Client: The target is an isochorismatase-like domain-containing protein from Sabellida, possibly a single domain of it: MASYTREVPLQSGKCALLVIDVQQYFAVPGRGYHANTDPSNIPDHEAYFFRGLATSTIPAIRTLLSAFRSKPGGEVVYTYVESLTKDGRDQSLDYKCTGLLVPRGSPGAKIIDELQPRPDEIMIPKTSSSVFNSTNIEYVLRNLGVSQLVMTGIITNQCVEGAVRDAADKGFLVTVVPDACTANSQLDHDQSLKVMRGFARICSVDELVREIKEWP

The starting design is a minibinder of 63 residues: PSEEAKAERERQRKSHEKALAKAEANLKGLEGEPDSPEAAGLRRQIRILKGFLRKIDAEDAAD

Where do they meet?

Consultant: The site combines a helical stretch of the target, from Asp44 to Arg62, with loops around Val28, Ile42 and Glu114. From binder helix 2, Phe52 rests against target Ile42, Ala47 and Arg51, Lys55 hydrogen-bonds to the Ile42 backbone, Arg44 forms a salt bridge with Glu114, and Glu38 lies against Arg62. From helix 1, His16 meets target Arg51. All structures and outcomes here are computed rather than measured, reflecting how a structure prediction model judges each variant's interface.

Client: What does Arg44Asn do in helix 2?

Consultant: Predicted affinity falls. Arginine reaches target Glu114 to form a salt bridge, whereas the short, neutral asparagine only grazes Val28, Pro39 and Glu114. Binder Arg47 and Ile48 gain contacts with target Pro39 and Ile42, respectively, but these apparently cannot make up for the lost charge pair.

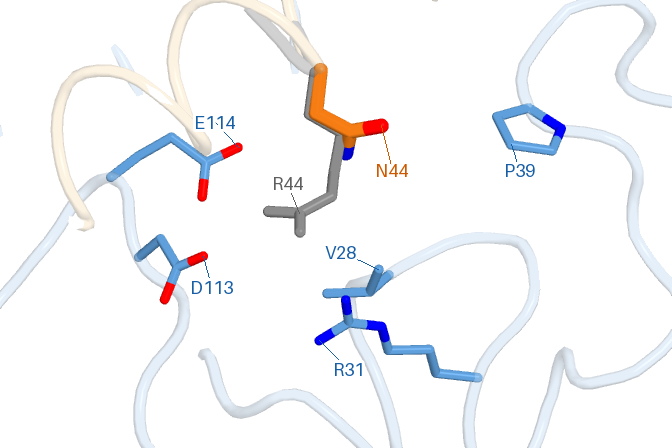
Arg44Asn near target Val28, Pro39 and Glu114, with the old side chain gray, the new one orange and target residues blue. Each close-up shows one of several predicted models, with close polar atoms joined by dashes; only those that persist from model to model count as bonds in the text.

Client: And Arg44Tyr at the same position?

Consultant: The modelled interface deteriorates sharply. Tyrosine hydrogen-bonds to the backbone of target Ala27 and lies against Ala54, Ile58 and Glu114, while the backbone of binder Pro37 gains a hydrogen bond to target Arg62. The salt bridge is again missing, which suggests that extra contacts are a poor substitute for a positive charge here.

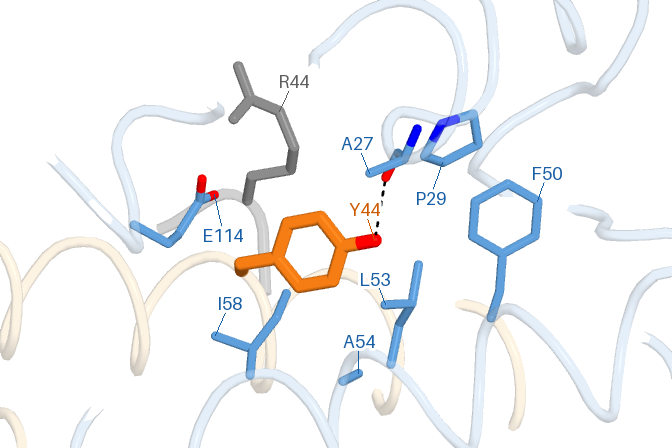
Arg44Tyr among target Ala27, Ala54, Ile58 and Glu114.

Client: How does Leu42Val fare, also in helix 2?

Consultant: It is predicted to impair binding. Leucine has no consistent contact with the target, and valine only brushes Arg62 and Glu114, so the contacts do not explain the result. One possibility is that valine, which branches close to the backbone, suits the helix less well.

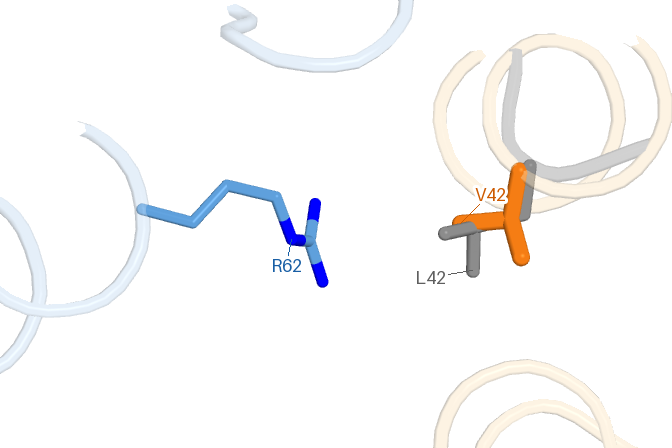
Leu42Val shown with target Arg62.

Client: What about Leu49Pro, further along that helix?

Consultant: Predicted binding is greatly reduced. Leucine makes only glancing contact with target Thr55, yet the proline candidate cannot be placed reliably on the target. Proline lacks the backbone hydrogen that a helix needs for its hydrogen bonds, so it probably distorts the segment carrying most of the interface.

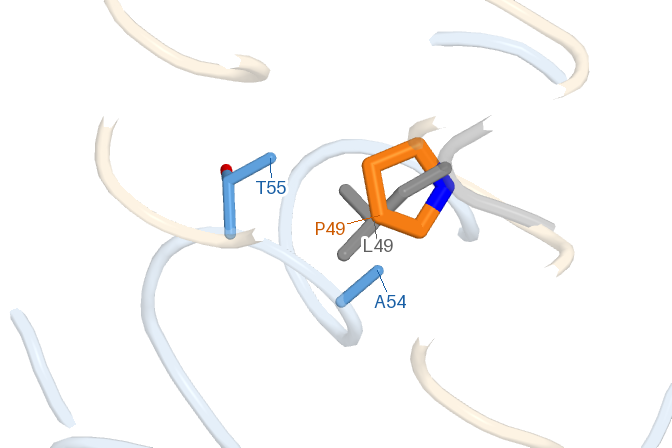
Leu49Pro beside target Ala54 and Thr55.

Client: Next door, what happens with Ile48Trp?

Consultant: Predicted affinity falls steeply. Isoleucine lightly touches target Pro29, Ile42 and Ala54, and with tryptophan no dependable bound arrangement emerges. That patch is nonpolar, but the large double ring may simply not fit against it.

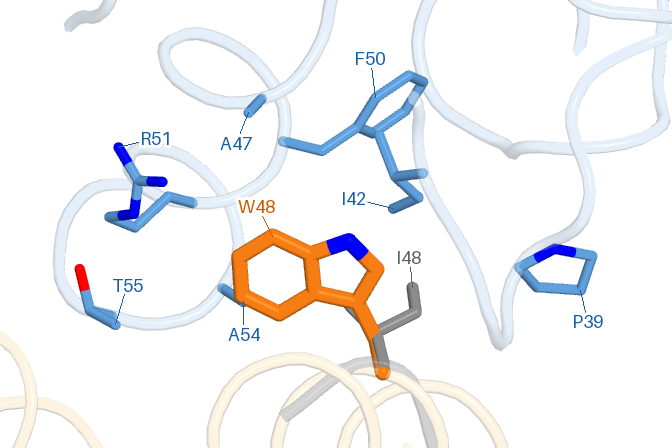
Ile48Trp laid onto the earlier design's pose, near target Pro39, Ile42, Phe50 and Ala54.

Client: How does Gln45Phe, in the middle of helix 2, compare?

Consultant: This change is predicted to impair binding severely. Glutamine just reaches target Ala54, while phenylalanine presses against Ala54, Ile58 and Pro59. Those contacts look chemically reasonable and do not account for the loss, though the position may need a slimmer, polar side chain. The starting design is still the current lead.

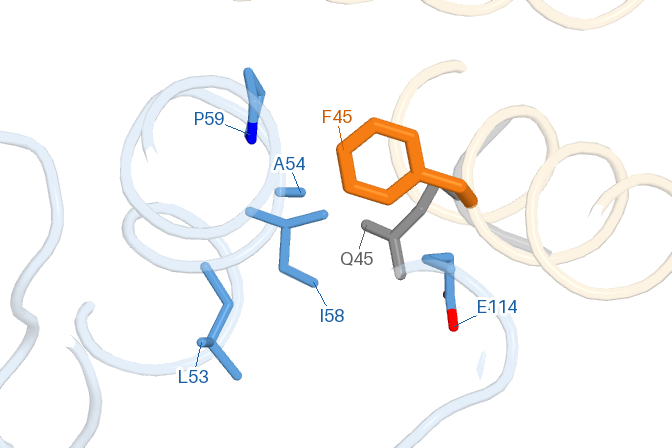
Gln45Phe with target Ala54, Ile58 and Pro59.

Client: What comes of Ala40Lys, near the beginning of helix 2?

Consultant: Predicted affinity rises, and this candidate becomes the current lead. Alanine makes no lasting contact with the target, whereas lysine just reaches Asp113. No salt bridge appears, so the reason is uncertain, but another positive charge near the acidic Asp113 and Glu114 plausibly helps. Lys40 is carried forward.

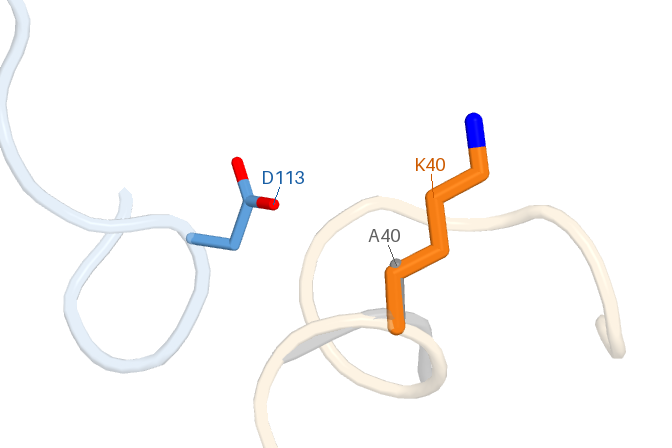
Ala40Lys shown with target Asp113.

Client: On that background, what does Phe52Ile do, late in helix 2?

Consultant: It brings a large drop in predicted affinity. The phenylalanine ring nestles among target Ile42, Ala47, Phe50 and Arg51, and with isoleucine the binder's placement becomes uncertain. Being hydrophobic seems insufficient here, perhaps because the smaller, branched side chain cannot cover the same surface.

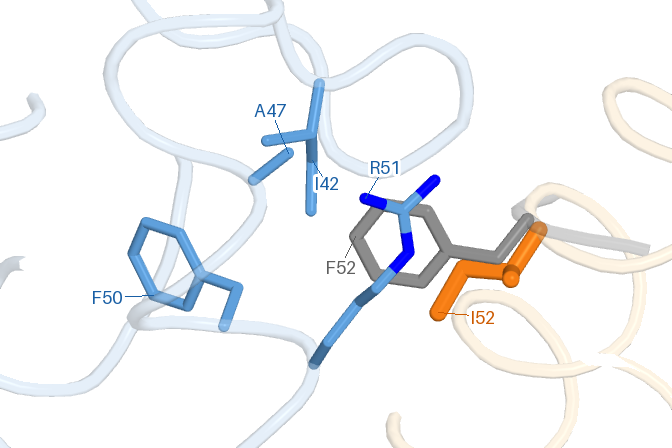
Phe52Ile laid onto the earlier design's pose, among target Ile42, Ala47, Phe50 and Arg51.

Client: And Phe52Ser?

Consultant: Predicted binding is again far weaker. There is no trustworthy bound structure from which to read new contacts, but a small, polar serine would presumably leave the ring's pocket empty. Taken together, the two changes point to Phe52 as an anchor.

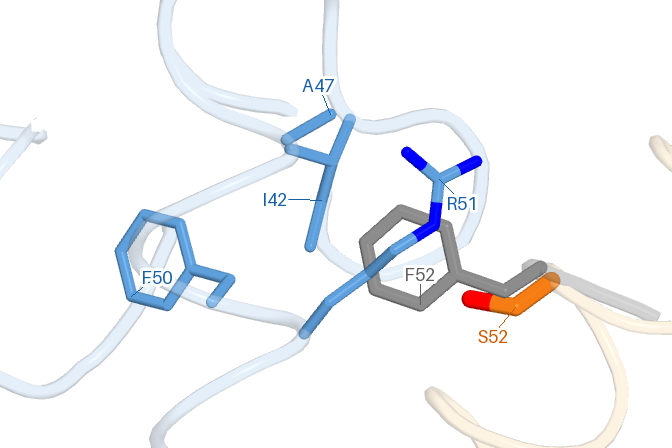
Phe52Ser laid onto the earlier design's pose, with target Ile42, Ala47, Phe50 and Arg51.

Client: Back at binder position 44, what is the effect of Arg44Glu?

Consultant: The modelled interface deteriorates. In the current lead, arginine lies against target Val28 and forms salt bridges with both Asp113 and Glu114, despite the target's positive Arg31 nearby. Glutamate loses both bridges and merely skims Val28 and Pro29. Every replacement here removes the positive charge, which is the likely common cause.

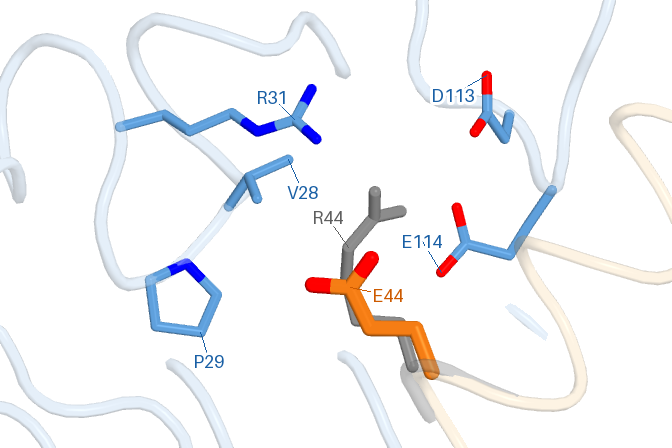
Arg44Glu near target Val28, Pro29, Arg31, Asp113 and Glu114.

Client: Over in helix 1, how does His16Asp fare?

Consultant: It is predicted to improve binding. Histidine rests against target Arg51 and Thr55. Aspartate gives up Thr55 but stays against Arg51 and adds a salt bridge to it. A negative charge probably complements that arginine better than a mostly neutral ring does. The current lead now carries His16Asp/Ala40Lys.

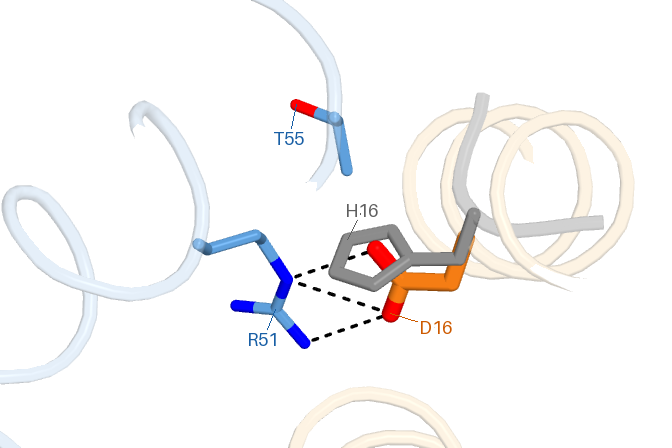
His16Asp beside target Arg51 and Thr55.

Client: What about Leu49Ile in helix 2?

Consultant: Predicted binding is essentially unchanged, so leucine stays. In the current lead it sits against target Ala54, and isoleucine meets both Ala54 and Thr55. Elsewhere, binder Glu38 loses its salt bridge to target Arg62 and gains contact with Gln116. Given the proline result, this position seems to accept a similar nonpolar residue that preserves the helix.

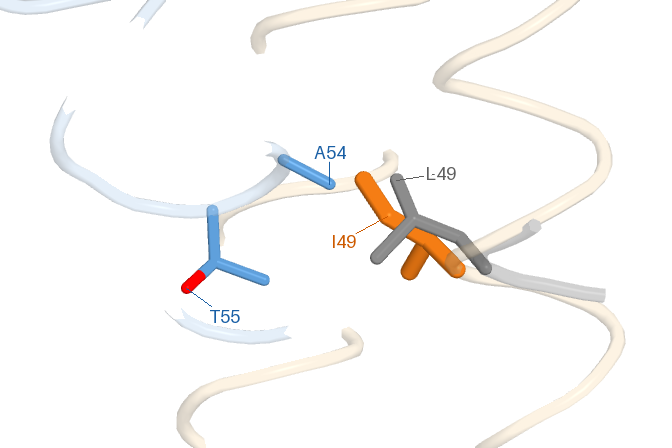
Leu49Ile with target Ala54 and Thr55.

Client: And Ser15Thr in helix 1?

Consultant: Predicted affinity holds about level, and the change is not kept. Serine grazes target Thr55, while threonine, with its extra methyl group, makes fuller contact. That small addition apparently contributes little.

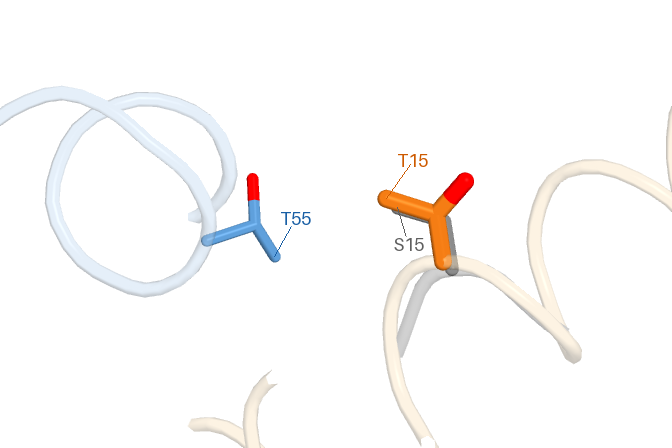
Ser15Thr beside target Thr55.

Client: What does Glu38Ile do at the start of helix 2?

Consultant: The modelled interface is about as good as before, so the current lead stands. Glutamate lies against target Arg62 and forms a salt bridge with it. Isoleucine loses the bridge but touches both Arg62 and Glu114. Either the new contact compensates or the bridge is worth little.

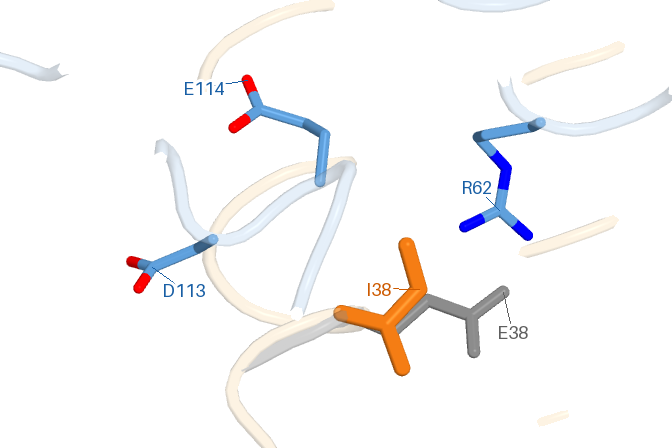
Glu38Ile near target Arg62, Asp113 and Glu114.

Client: How does Gln45Glu turn out in the same helix?

Consultant: Predicted binding is reduced. In the current lead, glutamine contacts target Ala54 and Glu114 and hydrogen-bonds to the latter. Glutamate has nearly the same shape, but it loses that bond and puts a negative charge beside Glu114, where repulsion is likely. Neither it nor phenylalanine can donate a side-chain hydrogen bond, which may be a shared drawback.

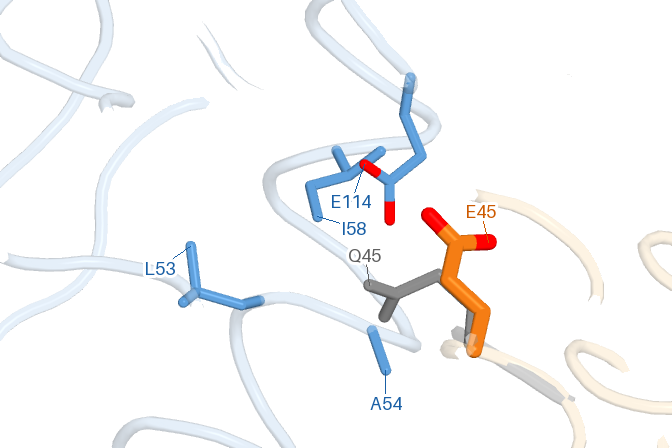
Gln45Glu with target Ala54 and Glu114.

Client: Returning to position 38, what about Glu38Asn?

Consultant: There is no clear shift in predicted affinity, and glutamate is retained. Asparagine replaces the salt bridge to target Arg62 with a hydrogen bond. Since acidic, nonpolar and neutral polar side chains all fare alike, the charge here looks dispensable.

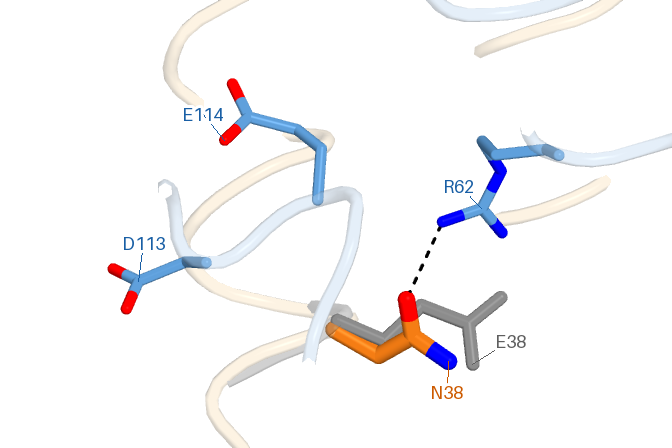
Glu38Asn near target Arg62, Asp113 and Glu114.

Client: And Ile56Thr, toward the end of helix 2?

Consultant: Predicted binding stays much the same. Isoleucine only brushes target Arg51, and threonine has no persistent target contact, so there is probably little to lose at this edge of the interface. The change is not carried forward.

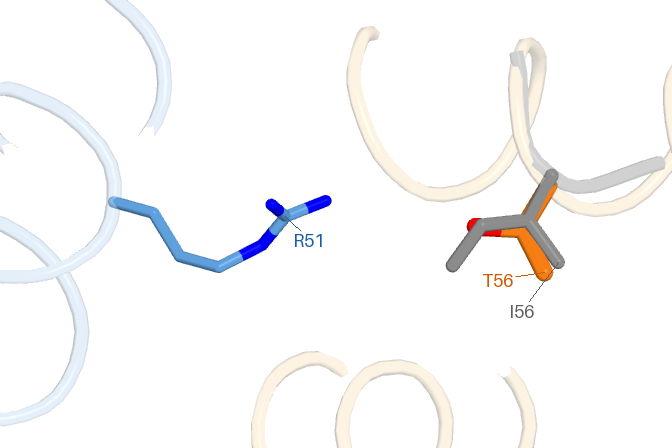
Ile56Thr shown with target Arg51.

Client: Which candidate is best overall?

Consultant: It is His16Asp/Ala40Lys, whose interface is confidently modelled and whose predicted binding is greatly improved over the start: PSEEAKAERERQRKSDEKALAKAEANLKGLEGEPDSPEAKGLRRQIRILKGFLRKIDAEDAAD

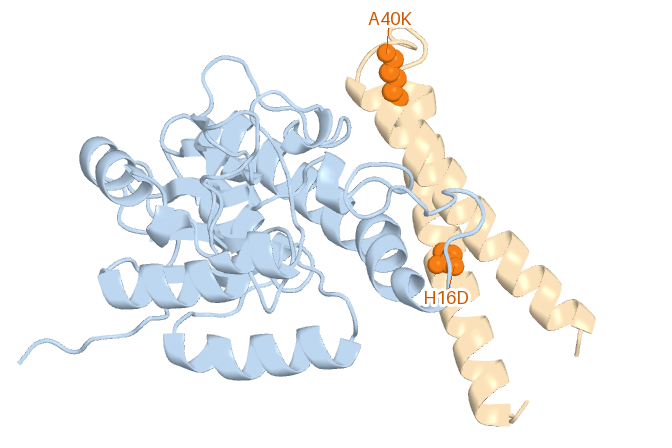
The whole final complex, with the target pale blue, the binder pale orange and the side chains of His16Asp/Ala40Lys as orange spheres.

Client: So what does this target want from a binder?

Consultant: The predictions favor a nonpolar core flanked by complementary charges. At the core, binder position 52 needs the phenylalanine ring against target Ile42, Ala47, Phe50 and Arg51. Medium-sized nonpolar side chains support it, with Ile48 on target Pro29 and Ile42, and leucine or isoleucine at 49 on Ala54.

Facing target Asp113 and Glu114, they favor arginine at binder position 44, lysine at 40 and a neutral, hydrogen-bonding glutamine at 45. Facing target Arg51, they favor aspartate at 16. Binder Arg47 hydrogen-bonds to target Ser40 and Lys55 pairs with target Asp44, though no change tests their importance. Binder positions 15, 38 and 56 tolerate the replacements tried.

The predictions argue against shrinking Phe52, removing the positive charge at 44, placing an acid at 45 or putting bulky rings at 45 or 48. They also disfavor proline at 49 and valine at 42, probably because helix 2 must hold its shape to present the interface.